# Mutating a nanobody against a Kribbella bacteriocin

The target is a lactococcin 972 family bacteriocin from Kribbella, or possibly one domain of it.

Target sequence: MSTFRKSAALTGALAAGVLAVSLATTGIASAATVSGGWYSTSGACNQAGRNITGNPSSPYEGWSWSCPYVSSHNPHYHLVLSS

Starting nanobody, numbered sequentially along its chain: QVQLQESGGGLVQAGGSLRLSCAVSGISVSSAFSYWYRQAPGKQRELVAIIDLDGNTRYADSAKGRFTISRDNTKNTVYLQMDNLKPEDTAVYYCNALDPYGHYWGQGTQVTVSS

Predicted structure:
């Protein structure tokens, strides 16, 4: 599995009304990892990682992710998001 | 189509409490990250609280110890309990949900805390 990180300026546009707003990424304590769920294939896990970390309005935009295989869990692929 | 509708905002005295609700349709709240942003006039939107898919919660420093995010899977609703409110908590509060395939948001509910 691969770890992928983007360093990007925080910008955001929300469709609530006609406002373009910037999202603050500060203020959430530095958590080492966050679970993004479990997936039956590595492809599904990595697509979820890309969508969650690549979304400009996501609190996880620009985070890295990985999709380790965990034999003791079904489904086996754990989406792990890291700041 | 996914819809999020916030309610429960209003005017409250400093030191008081409010409970915001976010009714969700079109997705299950148990399958999504749910979170609250707030935005005061002239300020950038601030992330307040997150509940992840496993039910773990995280809070902004400004909210820790005073705010609690929770969800009710049977009502498909996310809550923000806000205690010991301060004038600086005055903002529009927005409910958001994020799943592997989309990002969803509501129109916001106004919270005004008078001193």
């Amino acid at each position: 599995m691969s770890t992928f990180r983007k360093s990007a300026a925080l910008t955001g546009a929300l469709a609530a009304g006609v406002l373009a707003v910037s999202l603050a990424t500060t203020g959430i304590a530095s958590a080492a990892t966050v679970s993004g769920g479990w997936y039956s294939t590595s492809g599904a896990c990595n697509q979820a990682g890309r969508n969650i970390t690549g979304n400009p309005s996501s609190p996880y935009e620009g985070w890295s992710w990985s999709c380790p295989y965990v034999s003791s869990h079904n489904p086996h692929y754990h989406l792990v998001l890291s700041s | 189509q996914v819809q999020l509708q916030e309610s429960g905002g209003g005017l409250v005295q400093a030191g008081g409490s409010l409970r915001l609700s976010c009714a969700v349709s079109g997705i299950s709240v148990s399958s999504a990250f749910s979170y609250w942003y707030r935005q005061a006039p002239g300020k950038q939107r601030e992330l307040v609280a997150i509940i992840d898919l496993d039910g773990n919660t995280r809070y902004a420093d400004s909210a820790k110890g005073r705010f609690t995010i929770s969800r009710d899977n049977t009502k498909n609703t996310v809550y923000l309990q806000m205690d010991n409110l301060k004038p600086e908590d005055t903002a529009v509060y927005y409910c958001n949900a994020l799943d592997p395939y989309g990002h969803y948001w509501g129109q916001g509910t106004q919270v005004t805390v008078s001193s």

The structures and binding outcomes described here are all computed predictions, not measurements.

## Y35W, I50T and D54W

The starting nanobody is the first baseline, the best design so far, against which a mutant is judged. It has no reliable modelled pose, so its Y35 (CDR1), I50 and D54 (CDR2) have no known partners. Which direction does the predicted affinity move with Y35W, I50T and D54W?

Downward. The mutant also lacks a trustworthy pose, leaving no contacts to explain the decline.

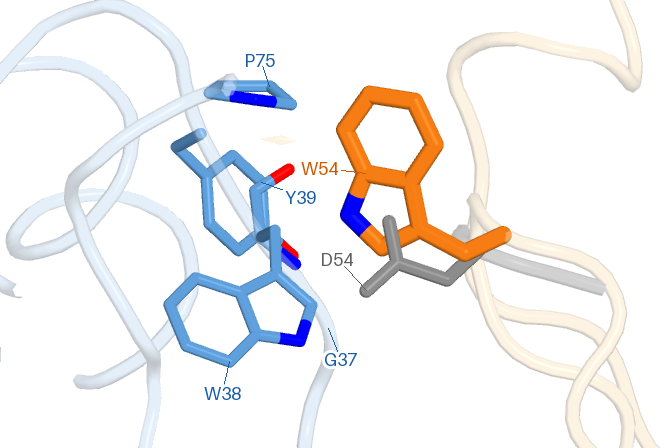
D54W near target G37, W38, Y39 and P75, with the old side chain in gray, the new one in orange and target residues in blue. In every panel, a dashed line is a polar contact in that particular model; some don't hold up in repeat predictions, and the text doesn't count them.

## F33K, Y35I and D99N

Binder F33 and Y35 in CDR1 and D99 in CDR3 likewise have no assignable contacts. Can F33K, Y35I and D99N be regarded as beneficial for predicted engagement of the target?

No, together they are detrimental. The pose remains uncertain, and no single mutation can be blamed.

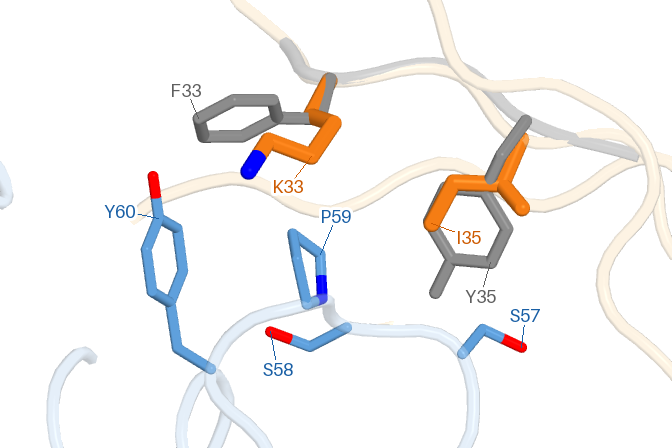
F33K and Y35I beside target S57, S58, P59 and Y60.

## Y35F, L53P and H103F

These mutations fall in CDR1, CDR2 and CDR3 respectively, again with no established contacts to lose. Do they make the binder stickier to the target in the model?

Yes, much stickier, and this mutant becomes the baseline. A definite pose appears: binder F35 rests against target loop residues P59 and Y60, binder P53 against target strand residues G36 and G37, and binder F103 against target S57. Nonpolar rings plausibly suit the target's proline and tyrosine, and the backbone left exposed by its glycines. The three mutations share the credit.

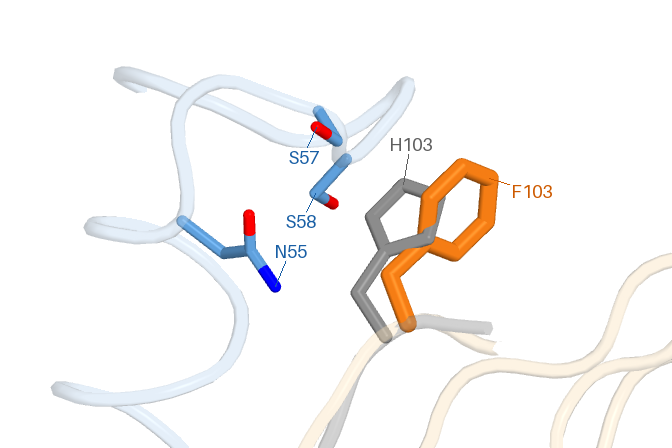
H103F beside target N55, S57 and S58.

## P53H, R58F and P100G

In CDR2, binder P53 covers target G36 and G37, while binder R58 only grazes target A32, T33 and V34. In CDR3, binder P100 meets the target helix at A48, and its backbone hydrogen-bonds to target N51. Going by the predictions, would you keep this triple mutant or drop it?

Drop it; modelled binding suffers badly. In a shifted pose, binder H53 hydrogen-bonds to the backbone of target S35, G36 and G37, and binder F58 touches target V34. Binder G100 keeps the N51 bond but loses A48. Removing two rigid prolines may cost more than the new bonds repay.

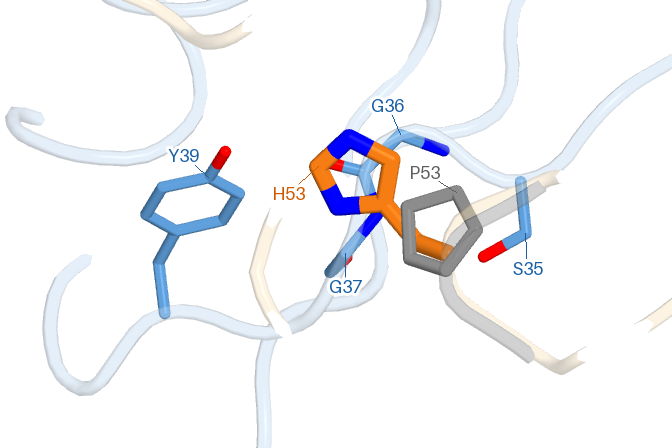
P53H beside target S35, G36, G37 and Y39.

## L98V

Binder L98, in CDR3, nestles against target loop residues S58 and Y60. Which direction does the predicted affinity move with L98V?

Sharply downward. Binder V98 contacts target helix residues N51 and I52 instead. The pose shifts, and despite some new contacts, binder F35 loses target Y60 and binder F33 loses target V34. Valine is shorter and branches nearer the backbone, so it probably cannot fill leucine's place against the loop.

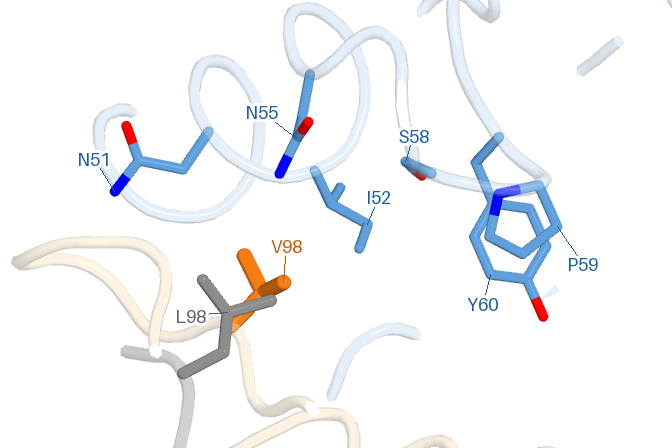
L98V among target N51, I52, N55, S58, P59 and Y60.

## R58I

Binder R58 makes only glancing contact with target A32, T33 and V34. Can R58I be regarded as beneficial for predicted engagement?

No, it is detrimental. Binder I58 leans on target I28, and binder D52 and D54 gain hydrogen bonds to the target's S35 backbone and H78, respectively. These additions do not explain the decline; arginine's charge or long, flexible chain may simply suit the edge of the interface better.

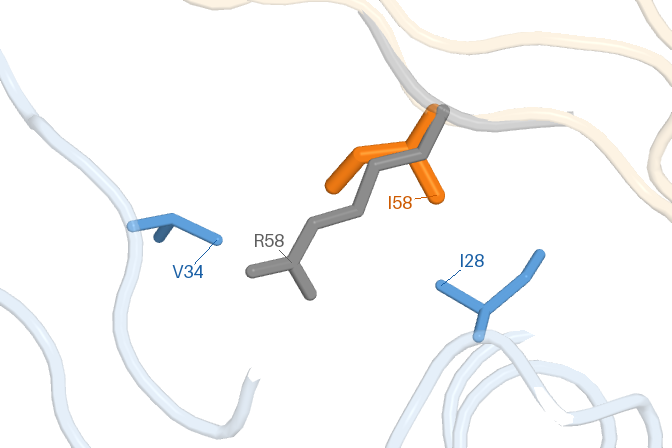
R58I beside target I28 and V34.

## F33I, D54F and P100L

Binder F33 sits among target V34, G36, Y60 and L81. Binder D54 hydrogen-bonds to target S35 and W38, and binder P100 contacts target A48 and N51. Do F33I, D54F and P100L make the binder stickier in the model?

No, far less sticky, and the pose becomes unreliable. Phenylalanine cannot make aspartate's side-chain hydrogen bonds, and leucine lacks proline's rigidity, but this mutant cannot separate the three effects.

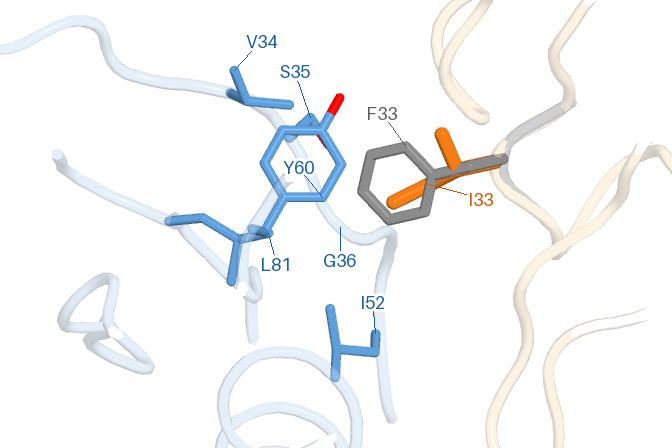
F33I among target V34, S35, G36, I52, Y60 and L81.

## D54P and R58N

Both positions lie in CDR2, where binder D54 bonds to target S35 and W38 and binder R58 brushes target A32 to V34. On predicted binding, would you keep the D54P, R58N mutant or drop it?

Drop it; binding is expected to suffer greatly. No dependable pose remains. Proline removes the carboxylate and constrains the backbone right after binder P53, a likely cost, although R58N may contribute.

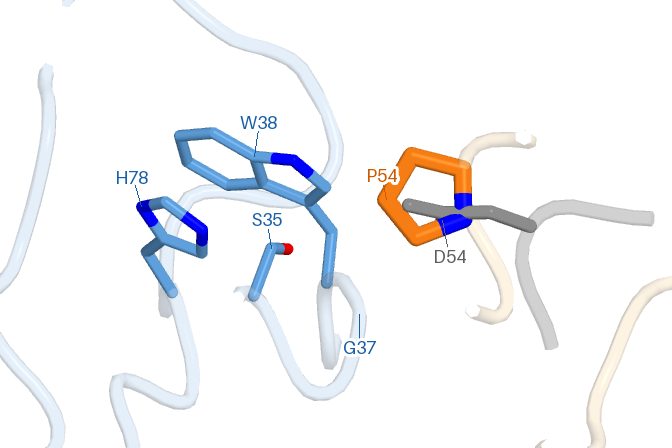
D54P beside target S35, G37, W38 and H78.

## G102T

Binder G102, in CDR3, makes only faint contact with target N55. Which direction does the predicted affinity move with G102T?

Steeply downward. Binder T102 finds no lasting partner, and the pose shifts. Binder Y37, L47 and I50 gain contacts along the target loop, but binder L98 loses target S58 and Y60. Glycine allows backbone angles that threonine disfavors, so it may shape CDR3 in a way that positions L98.

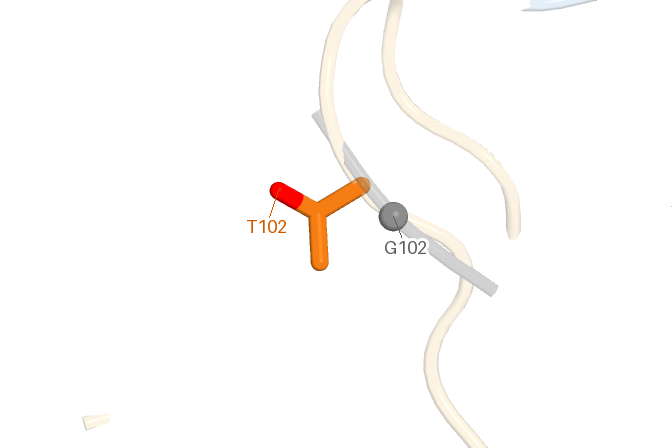
G102T, with no target residue close enough to be drawn.

## D54G, G102A and F103L

Binder D54 bonds to target S35 and W38, binder G102 skims target N55, and binder F103 lies against target S57. Can D54G, G102A and F103L be regarded as beneficial for predicted engagement?

No, they are strongly detrimental, and the model no longer settles on a pose. A carboxylate, a flexible backbone position and an aromatic ring disappear together, and any of those losses could matter.

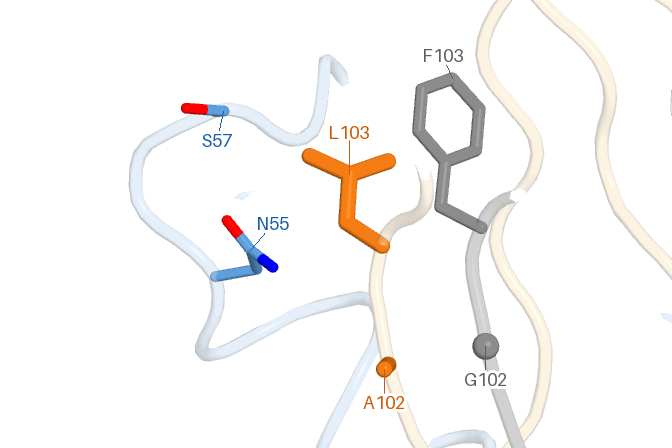
F103L and G102A near target N55 and S57.

## F33L and L98D

Binder F33 touches target V34, G36, Y60 and L81, and binder L98 shares Y60 while also touching target S58. Do F33L and L98D make the binder stickier in the model?

No, much less sticky, with no credible pose. Putting a charge where leucine meets the target's tyrosine is the likelier problem, given how poorly even valine fares there, but F33L is not tested alone.

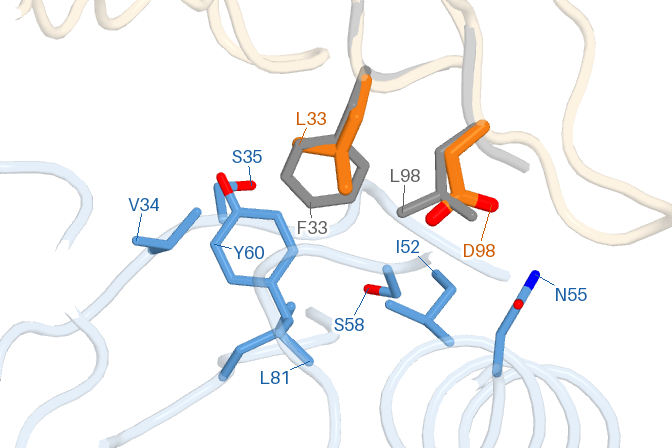
F33L and L98D among target V34, S35, I52, N55, S58, Y60 and L81.

## F33S and P100I

Binder F33 fills a largely nonpolar patch formed by target V34, G36, Y60 and L81, while binder P100 meets target A48 and N51. Judging by the model, would you keep the F33S, P100I mutant or drop it?

Drop it; predicted binding suffers heavily, and the binder cannot be placed with confidence. Serine may be too small and polar for that patch, and isoleucine may alter the CDR3 shape set by proline.

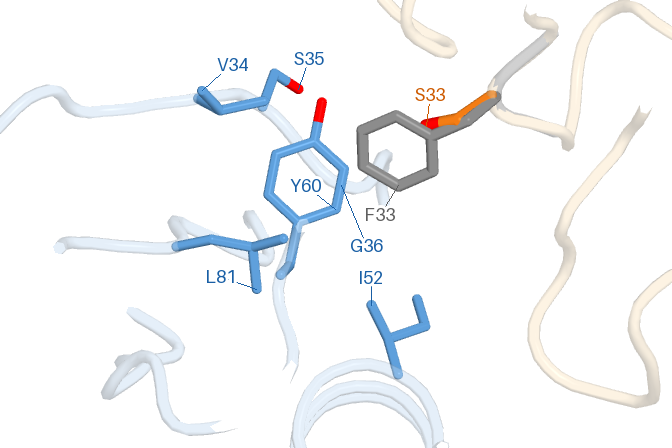
F33S among target V34, S35, G36, I52, Y60 and L81.

## R58M and L98I

Binder R58 lightly touches target A32 to V34, and binder L98 presses against target S58 and Y60. Which direction does the predicted affinity move with R58M and L98I?

Far downward. Binder M58 only skirts target F4 and Y60. Binder I98 moves to target N51 and I52, as valine does, and in the shifted pose binder D54 loses its bond to target W38. Isoleucine is as large as leucine, which suggests that shape matters at binder position 98, though R58M may share the blame.

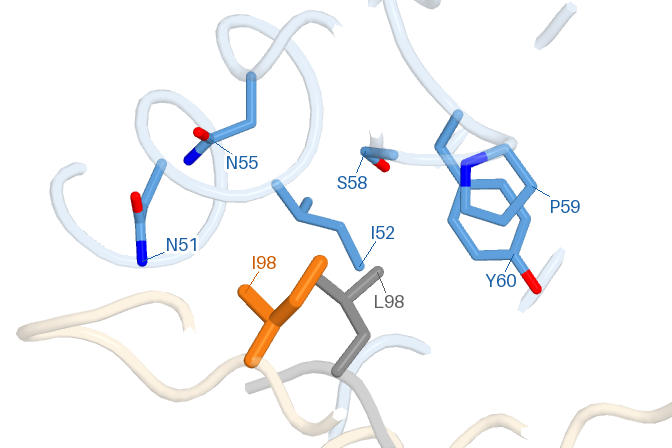
L98I among target N51, I52, N55, S58, P59 and Y60.

## P100T

Binder P100 rests on target A48 and hydrogen-bonds through its backbone to target N51. Can P100T be regarded as beneficial for predicted engagement?

No, it is highly detrimental. Binder T100 keeps both contacts and adds target Y39, yet the pose shifts: binder F33, F35 and D54 lose their packing against target V34, Y60 and S35, respectively. Proline's value probably lies in holding CDR3 in shape, consistent with the poor showing of mutants carrying glycine, leucine or isoleucine here.

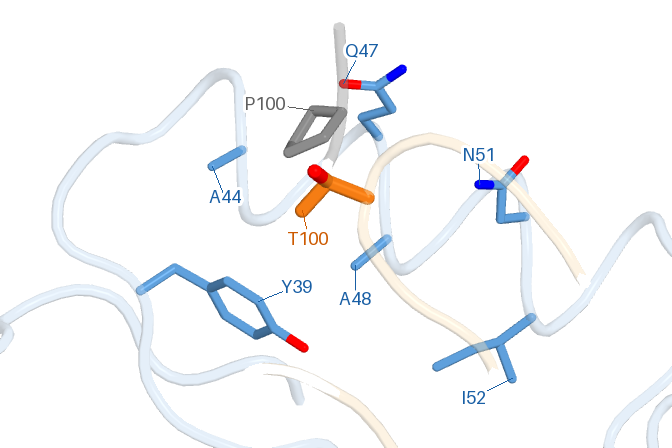
P100T beside target Y39, A44, Q47, A48, N51 and I52.

## F33I

The ring of binder F33 contacts target V34, G36, Y60 and L81. Does F33I alone make the binder stickier in the model?

Yes, stickier, and it joins the baseline. Binder I33 retains only target V34 and Y60. The pose shifts, with binder D52 bonding to the target's S35 backbone and binder D54 to target H78. A smaller nonpolar side chain may let CDR2 sit better on the strand, although those bonds also arise with R58I and cannot be the whole explanation. The earlier triple mutant containing F33I therefore probably suffers from D54F, P100L or both.

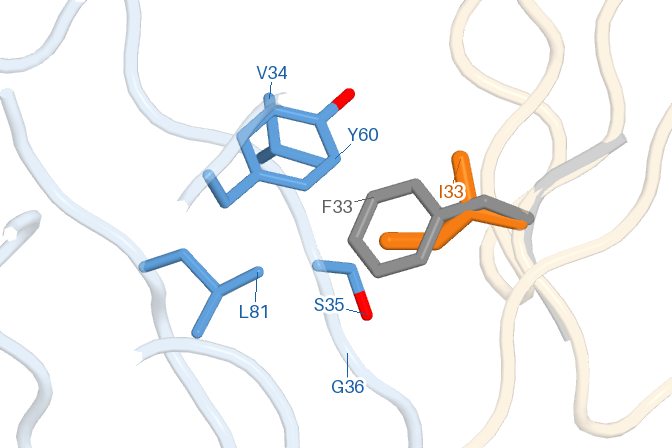
F33I among target V34, S35, G36, Y60 and L81.

## I50V and D99T

Binder I50, in CDR2, leans against target I28, while binder D99, in CDR3, just reaches target I52. Going by the predictions, would you keep the I50V, D99T mutant or drop it?

Keep it; modelled binding improves, and both mutations enter the baseline. Binder V50 grazes target Y60, and binder T99 still only skims target I52, but the pose shifts and binder P100 now rests on I52 too. Trimming one side chain and removing a charge near a nonpolar helix residue may allow a closer fit; neither effect is isolated.

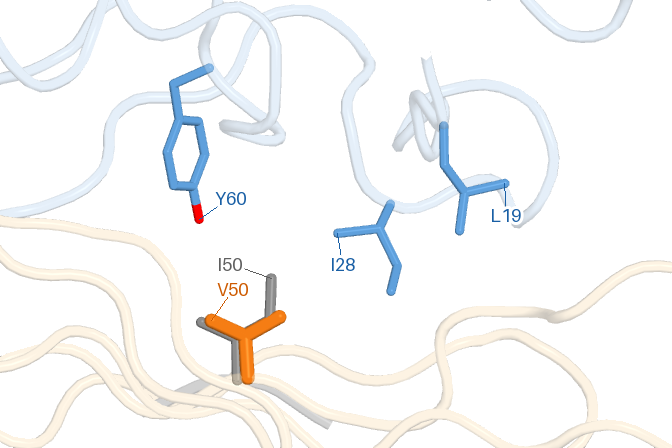
I50V near target L19, I28 and Y60.

## S34T and L98V

Binder S34, in CDR1, has no persistent target partner, whereas binder L98 still contacts target S58 and Y60. Which direction does the predicted affinity move with S34T and L98V?

Sharply downward, and the pose is no longer reliable. L98V is the natural suspect from its earlier result, while the effect of S34T is unknown.

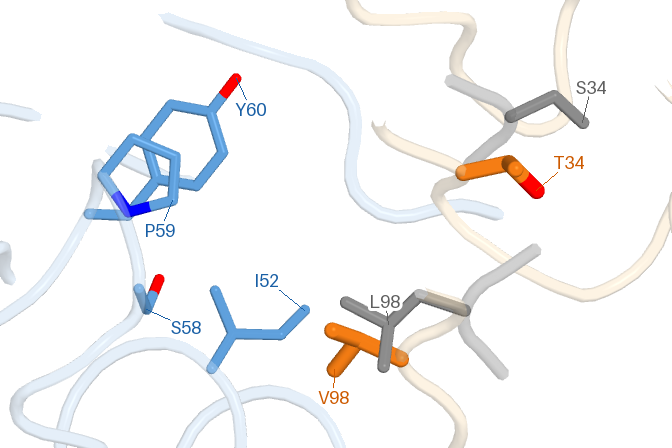
L98V and S34T near target I52, S58, P59 and Y60.

## L98V alongside I33, V50 and T99

Now only binder L98, the partner of target S58 and Y60, changes in the updated baseline. Can L98V be regarded as beneficial for predicted engagement in this setting?

No, it is again strongly detrimental. Binder V98 contacts target I52 and P59 instead, and binder F103 trades target P59 for N55 and S58. The same loss on two baselines suggests a real preference for leucine's shape.

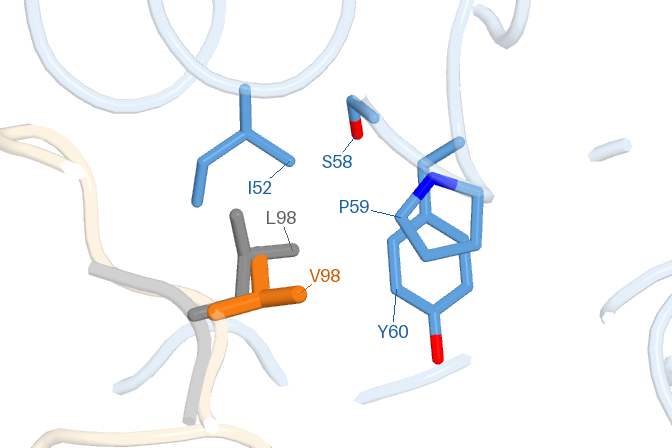
L98V beside target I52, S58, P59 and Y60.

## D52Y

Binder D52, in CDR2, lies against target S35 and hydrogen-bonds to its backbone. Does D52Y make the binder stickier in the model?

No, far less sticky, and no convincing pose survives. A short carboxylate is well suited to accepting a backbone hydrogen bond, whereas tyrosine probably both loses that bond and crowds the strand.

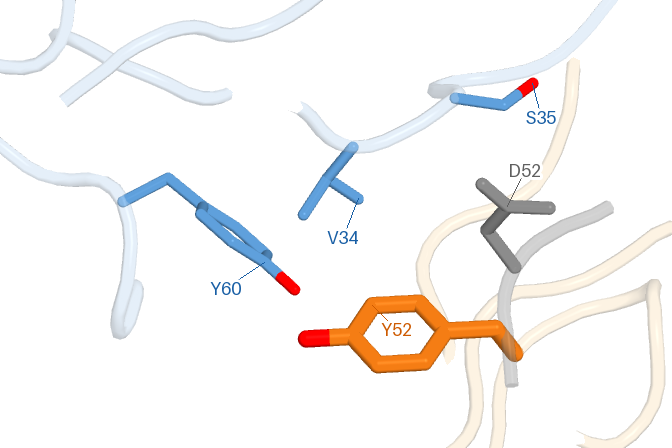
D52Y beside target V34, S35 and Y60.

## What the predictions favor

The best design carries F33I, Y35F, I50V, L53P, D99T and H103F. It has a confidently modelled interface and is predicted to bind far better than the starting nanobody.

Its sequence: QVQLQESGGGLVQAGGSLRLSCAVSGISVSSAISFWYRQAPGKQRELVAVIDPDGNTRYADSAKGRFTISRDNTKNTVYLQMDNLKPEDTAVYYCNALTPYGFYWGQGTQVTVSS

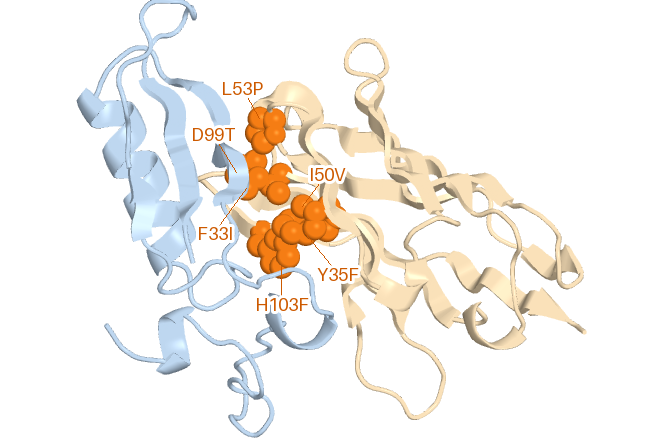
The whole final complex, with the target in pale blue, the binder in pale orange and side chains that differ from the start as orange spheres.

Against the target's S57 to Y60 loop, the predictions favor nonpolar side chains. Target Y60 is shared by binder I33, F35 and L98, while binder F103 covers target S57 and P59. Isoleucine outperforms phenylalanine at binder position 33, where it also touches target V34. Binder position 98 favors leucine over every replacement tried.

Along the target's S35 to W38 strand, they favor short hydrogen-bonding side chains flanking a compact ring. Binder D52 bonds to the target's S35 backbone, P53 covers target S35 to G37, and D54 bonds to target S35, W38 and H78. The evidence for P53 and D54, as for F35 and F103, comes only from combined mutations.

At the target helix, they favor proline at binder position 100, against target A48, N51 and I52. Binder G102 and R58 are also worth retaining despite their slight contacts.

The changes to avoid are branching near the backbone or charge at binder position 98, a bulky ring in place of binder D52, loss of the D54 carboxylate, and replacement of the CDR3 proline or glycine. Added contacts alone are a poor guide, since several mutants gain them while predicted binding falls.